# Side-chain swaps in a minibinder against a Mucoromycotina acetyltransferase domain

An aspartate, the second of an adjacent pair, sits in a loop at the binding site of the target, an N-acetyltransferase domain-containing protein from Mucoromycotina. Around it lie other loops, strands and part of a helix. The binder is a helical minibinder of 69 residues.

Target sequence: MPVKIIQLPSNSDTPIEDHVFKGIANLLPQLSQSAPPLTKDRLQSVLASPLTVVLVAIDDHAEIVGMLTLACFDAVTGRRAHIEDVVVDDKCRGQGAGKLLLLEAIQIAQHKLHAATIDLTSRPEREAANRLYQKVGFVQRQTNVYRYAE

Starting binder: GMSEAEKLAAAFVKAKDKKEINKAAKKIAKYFKENGVNISEAEVRKEFFEFKVKGDVKGAKEFLEKYAN

All structures and changes in binding described here come from computation, not experiment. Each variant is compared with the parent, the best design up to that point.

## Variant 1: K52->N

With K52->N in the binder's third helix, predicted binding is weaker. The lysine lies against target E17 and forms a salt bridge with it, while the variant cannot be placed reliably. Asparagine may be too short to maintain contact there. The swap is dropped.

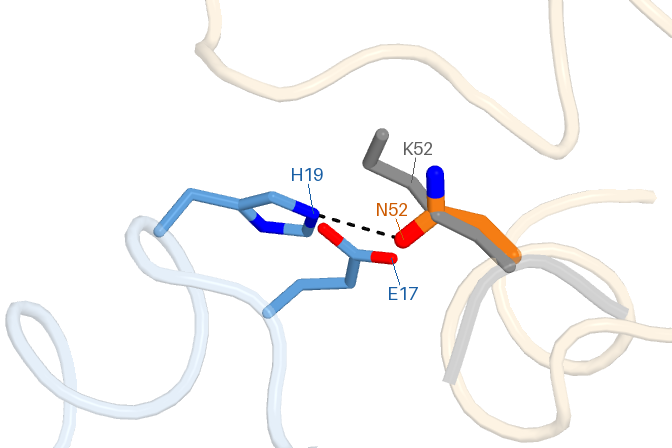
Binder K52->N beside target E17 and H19, with the old side chain gray, the new one orange and target residues blue. Dashes in these pictures mark polar contacts in a single prediction; some don't hold up in repeat predictions, and the text doesn't count them.

## Variant 2: K46->R and F49->H

Together, K46->R and F49->H are predicted to diminish binding sharply. Both sit in the third helix. The parent's K46 hydrogen-bonds with target P2 and K4 and forms a salt bridge with D60, while its F49 nestles among target I6, H19, V20, I58 and A62.

The variant's position is uncertain. A polar histidine plausibly suits that largely hydrophobic patch poorly, but arginine could also be responsible. Neither is kept.

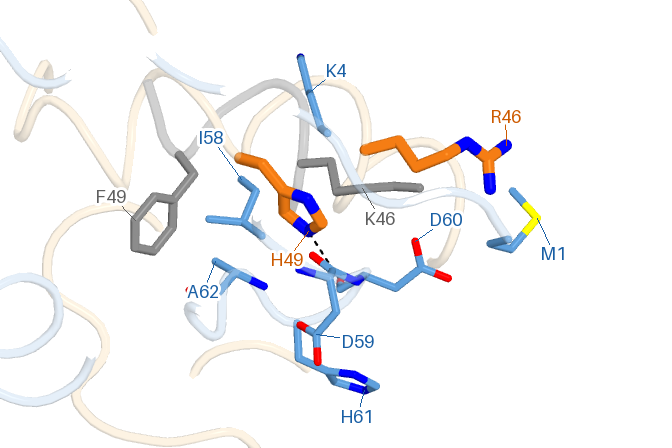
Binder K46->R and F49->H near target K4, I58, D60 and A62.

## Variant 3: K46->T and V53->A

The pair K46->T and V53->A underperforms in silico. Threonine retains only target D60 from the lysine's partners. Farther along the helix, alanine gives up valine's packing against target L8 and P9, and binder F49 loses target I6. Both shorter side chains probably leave gaps, though their effects cannot be separated. The parent stands.

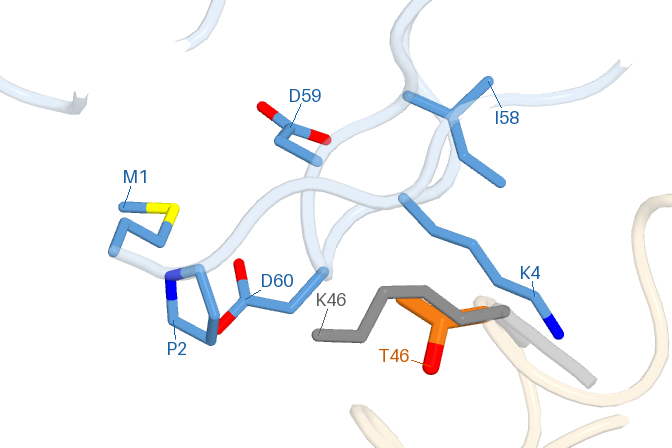
Binder K46->T among target P2, K4, D59 and D60.

## Variant 4: E47->K

E47->K leaves predicted binding about the same. This third-helix glutamate forms a salt bridge with target K4, which the new lysine only grazes. Binder E50 picks up contact with K4, while binder K46 loses its backbone hydrogen bond to it. Even reversing the charge seems tolerated, but the swap is not adopted.

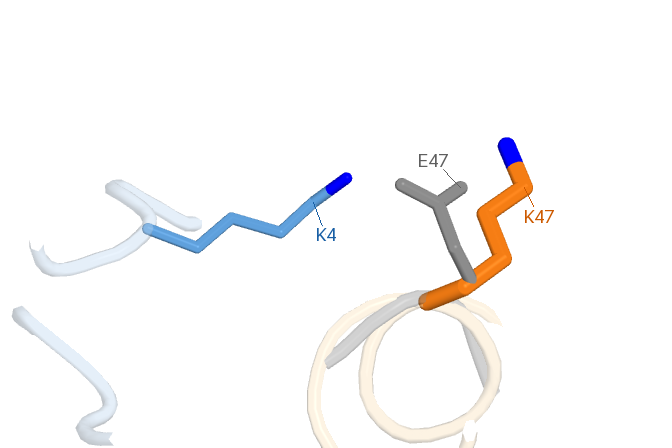
Binder E47->K next to target K4.

## Variant 5: E47->S

Predicted binding also holds steady with E47->S. Serine hardly reaches target K4, so the salt bridge again disappears. The bridge evidently contributes little, perhaps because water competes for both charges. The parent keeps E47.

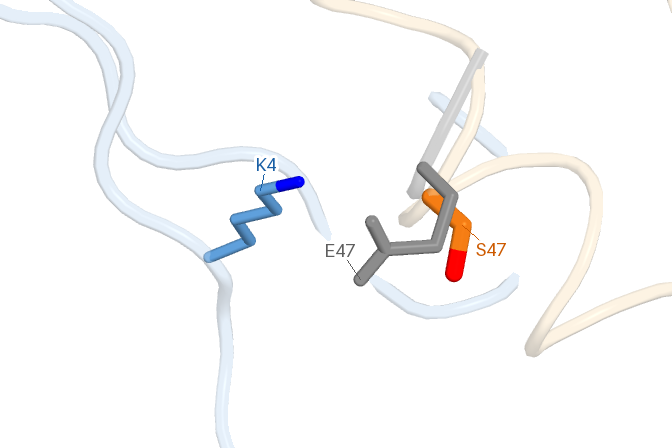
Binder E47->S next to target K4.

## Variant 6: K46->L

K46->L is predicted to boost binding. Leucine rests against target P2, D59 and D60, giving up the lysine's hydrogen bonds and its salt bridge with D60. An uncharged side chain may fill this space without the cost of stripping water from a charge. This variant becomes the parent.

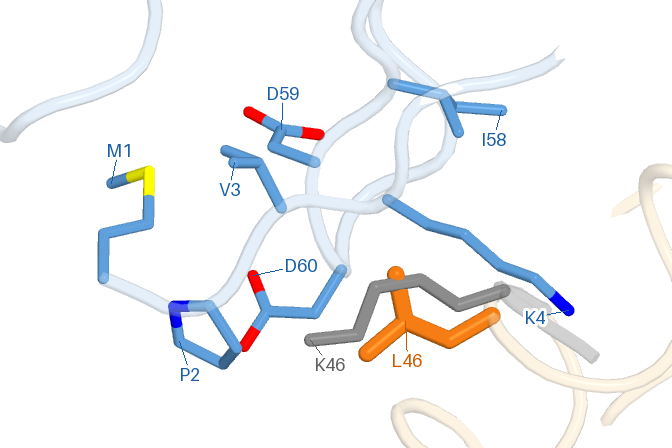
Binder K46->L among target P2, V3, K4, I58, D59 and D60.

## Variant 7: N22->D and K52->Y

Combining N22->D with K52->Y outperforms the parent in silico. Tyrosine trades the salt bridge with target E17 for packing against both E17 and H19. In the second helix, where N22 makes no lasting contact, aspartate just brushes target H61. Binder K18 gains target H19 but loses its salt bridge with E63, and binder V53 loses target I6.

The broad aromatic ring is a plausible contributor, but neither swap is tested alone. Both carry forward.

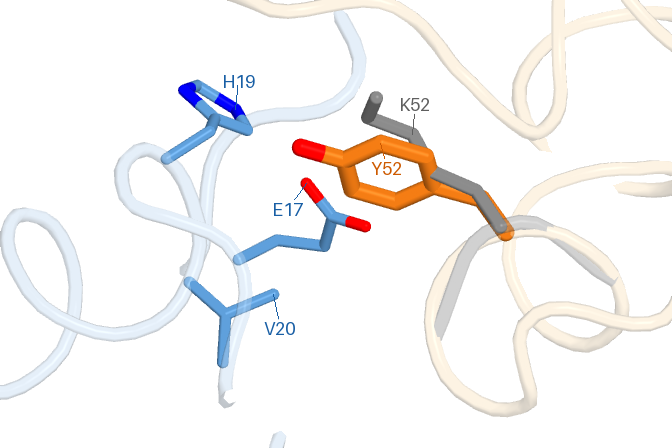
Binder K52->Y near target E17, H19 and V20.

## Variant 8: F49->M

Predicted binding is much weaker with F49->M. Methionine keeps target I58 and A62 and adds D60, but loses I6, H19 and V20. The binder shifts, and its K18 leaves target H19, H61 and E63. New contacts, including a salt bridge from binder K14 to target E17, do not compensate.

Hydrophobicity alone seems insufficient here: the rigid ring probably spans the patch as a flexible chain cannot. F49 stays.

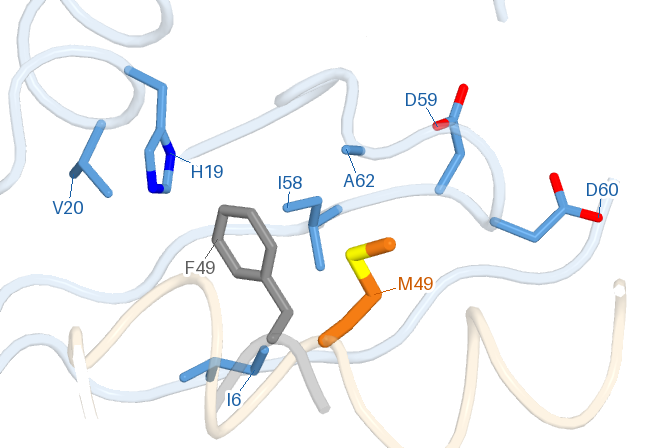
Binder F49->M amid target I6, H19, V20, I58 and A62.

## Variant 9: K16->A and L46->E

K16->A with L46->E underperforms by a wide margin in silico. Binder position 16, in a loop, has no stable target contact in either form. Glutamate abandons leucine's contacts with target P2, D59 and D60 and meets M1 instead. The binder moves, pulling its K18 and I21 off target H19.

Repulsion from the two target aspartates is the likely cause, although an indirect effect of alanine remains possible. Both swaps are dropped.

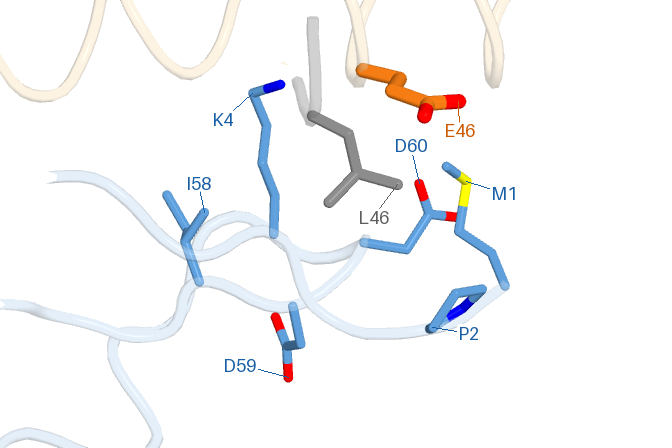
Binder L46->E near target M1, P2, D59 and D60.

## Variant 10: K16->A and Y52->D

Pairing K16->A with Y52->D is predicted to diminish binding greatly. The parent's tyrosine covers target E17 and H19, but no dependable placement emerges for the variant. A short, negative side chain beside E17 could lose packing and add repulsion. Since K16->A is again present, its share is unknown. The parent is unchanged.

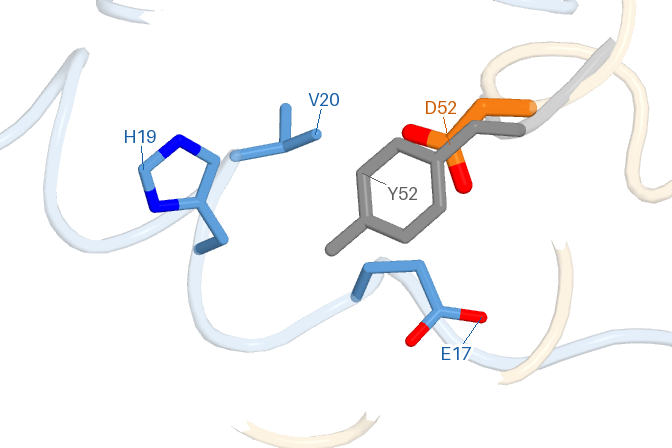
Binder Y52->D near target E17, H19 and V20, with the variant laid onto the parent's pose.

## Variant 11: A42->S

A42->S makes no appreciable difference to predicted binding. At this third-helix position, serine touches target D60 just as alanine does. Its hydroxyl gains no hydrogen bond to the target, and the swap is not kept.

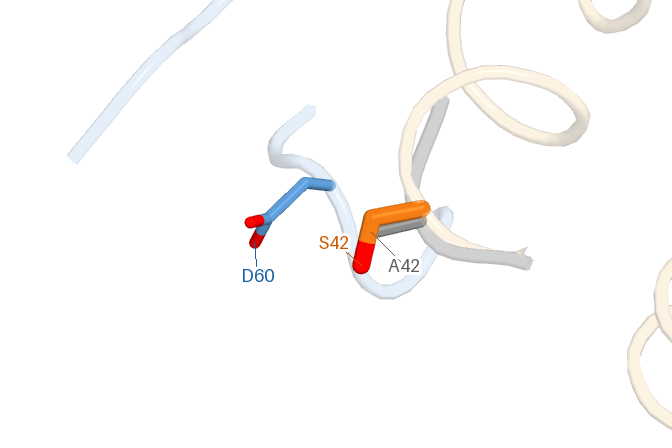
Binder A42->S beside target D60.

## Variant 12: R45->Q

After R45->Q, predicted binding is far weaker. From the third helix, arginine lies along target D60, H61 and A62 and hydrogen-bonds to the D60 backbone. The variant's arrangement is too uncertain to read. Glutamine may lack the reach or positive charge suited to this acidic loop, and R45 is retained.

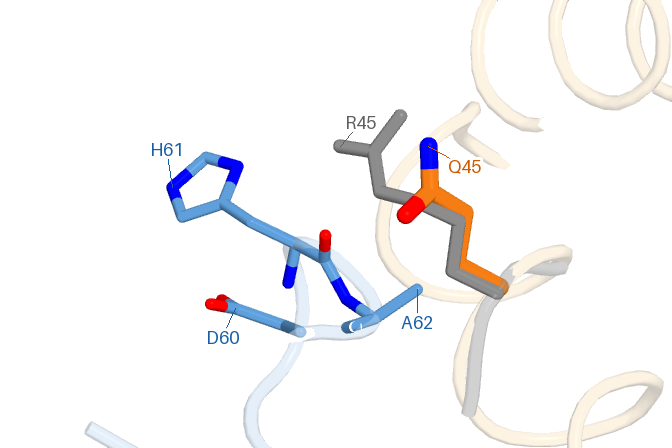
Binder R45->Q near target D60, H61 and A62.

## Variant 13: A42->G

With A42->G, predicted binding is stronger. Glycine makes only faint contact with target D60, where alanine fits against it. Binder L46 gains target V3, while binder Y52 loses target H19. Removing the methyl group may let the helix settle differently against the loop, though the contacts do not fully explain the gain. This is the new parent.

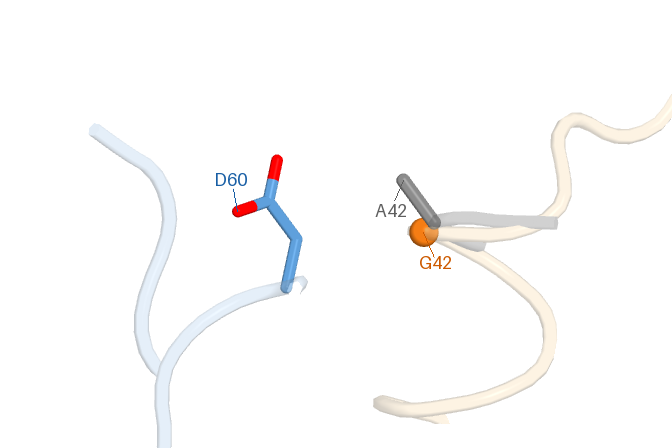
Binder A42->G beside target D60.

## Variant 14: V53->S

V53->S falls far behind the parent in silico. Valine fits against target L8 and P9, whereas serine merely skims those residues, I6 and T14. A small polar group probably leaves this hydrophobic surface poorly covered, consistent with the earlier variant containing V53->A. Valine stays.

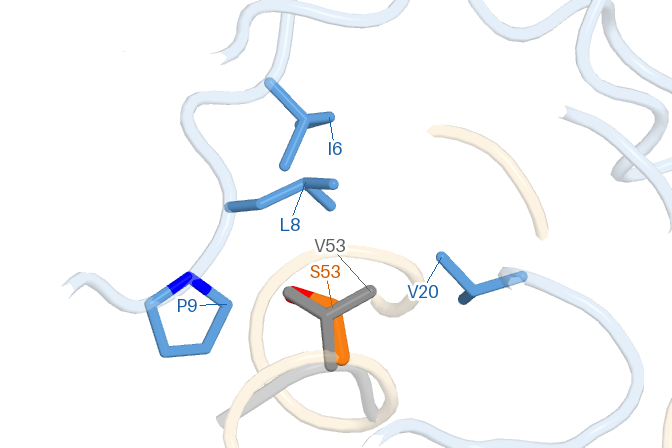
Binder V53->S near target I6, L8, P9 and V20.

## Variant 15: L46->Q and K54->R

With L46->Q and K54->R, predicted binding is essentially unchanged. Glutamine keeps target D59 and D60, loses V3, and hydrogen-bonds to the backbones of P2 and I58, with a further backbone hydrogen bond involving K4. Binder residue 54, also in the third helix, stays at the fringe of target P9 and T14. Binder E43 gains target M1, and binder Y52 regains target H19.

Hydrogen bonds may offset the lost hydrophobic packing, suggesting that position 46 accepts a neutral polar side chain. Neither swap is adopted.

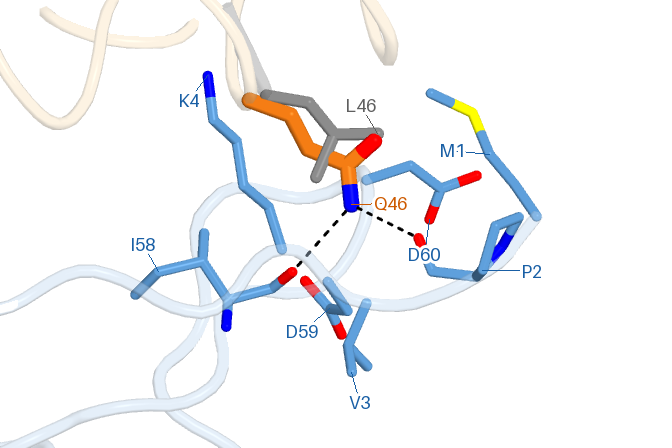
Binder L46->Q among target P2, V3, K4, I58, D59 and D60.

## Variant 16: I21->L and R45->L

I21->L together with R45->L is predicted to diminish binding. In the second helix, residue 21 leaves target H19 and only grazes A62. Leucine at 45 keeps target H61 and A62 but loses D60 and its backbone hydrogen bond. Binder K18 trades target E63 for A62, and binder F49 loses target I6. Losing arginine's hold fits the R45->Q result, though either swap could contribute. Both are dropped.

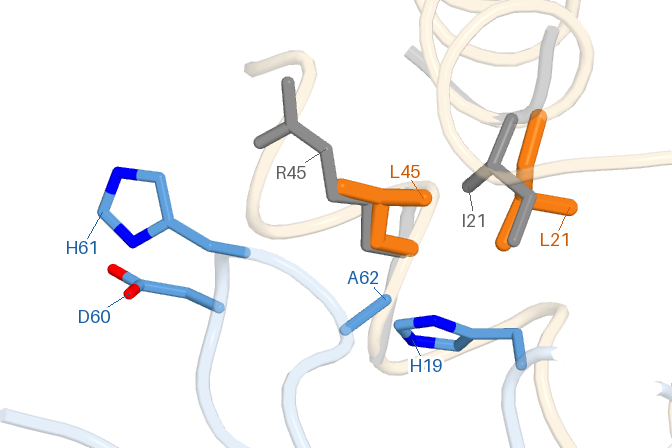
Binder I21->L and R45->L near target H19, D60, H61 and A62.

## The best design

Variant 13 is the best overall, carrying N22->D, A42->G, K46->L and K52->Y. Its predicted binding is much stronger than the starting binder's, and its interface is modelled with confidence.

Final binder: GMSEAEKLAAAFVKAKDKKEIDKAAKKIAKYFKENGVNISEGEVRLEFFEFYVKGDVKGAKEFLEKYAN

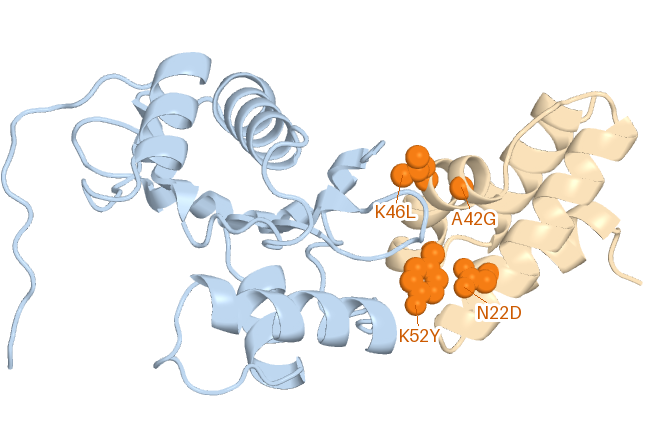
The final complex, with the target pale blue, the binder pale orange and side chains that differ from the start as orange spheres.

## What this target wants

The predictions favor an interface carried by the binder's third helix. They call for phenylalanine at 49 across target I6, H19, V20, I58 and A62, a hydrophobic valine at 53 against target L8 and P9, and arginine at 45 along the target's D60 loop.

At binder position 46, beside target P2, D59 and D60, they favor an uncharged side chain of moderate length: leucine, or possibly glutamine. Glycine is preferred at 42. Position 52 seems to need enough reach to meet target E17, as tyrosine has, although that gain comes together with N22->D. From the second helix, K18 and I21 add contact with target H19.

The computed results argue against shrinking residues 52 or 53, replacing F49 or R45, and, less directly, placing acidic side chains at 46 or 52 near the target's carboxylates. Salt bridges alone are a poor guide: the one from binder E47 appears dispensable, and those from K46 and K52 are both lost in variants predicted to bind more strongly.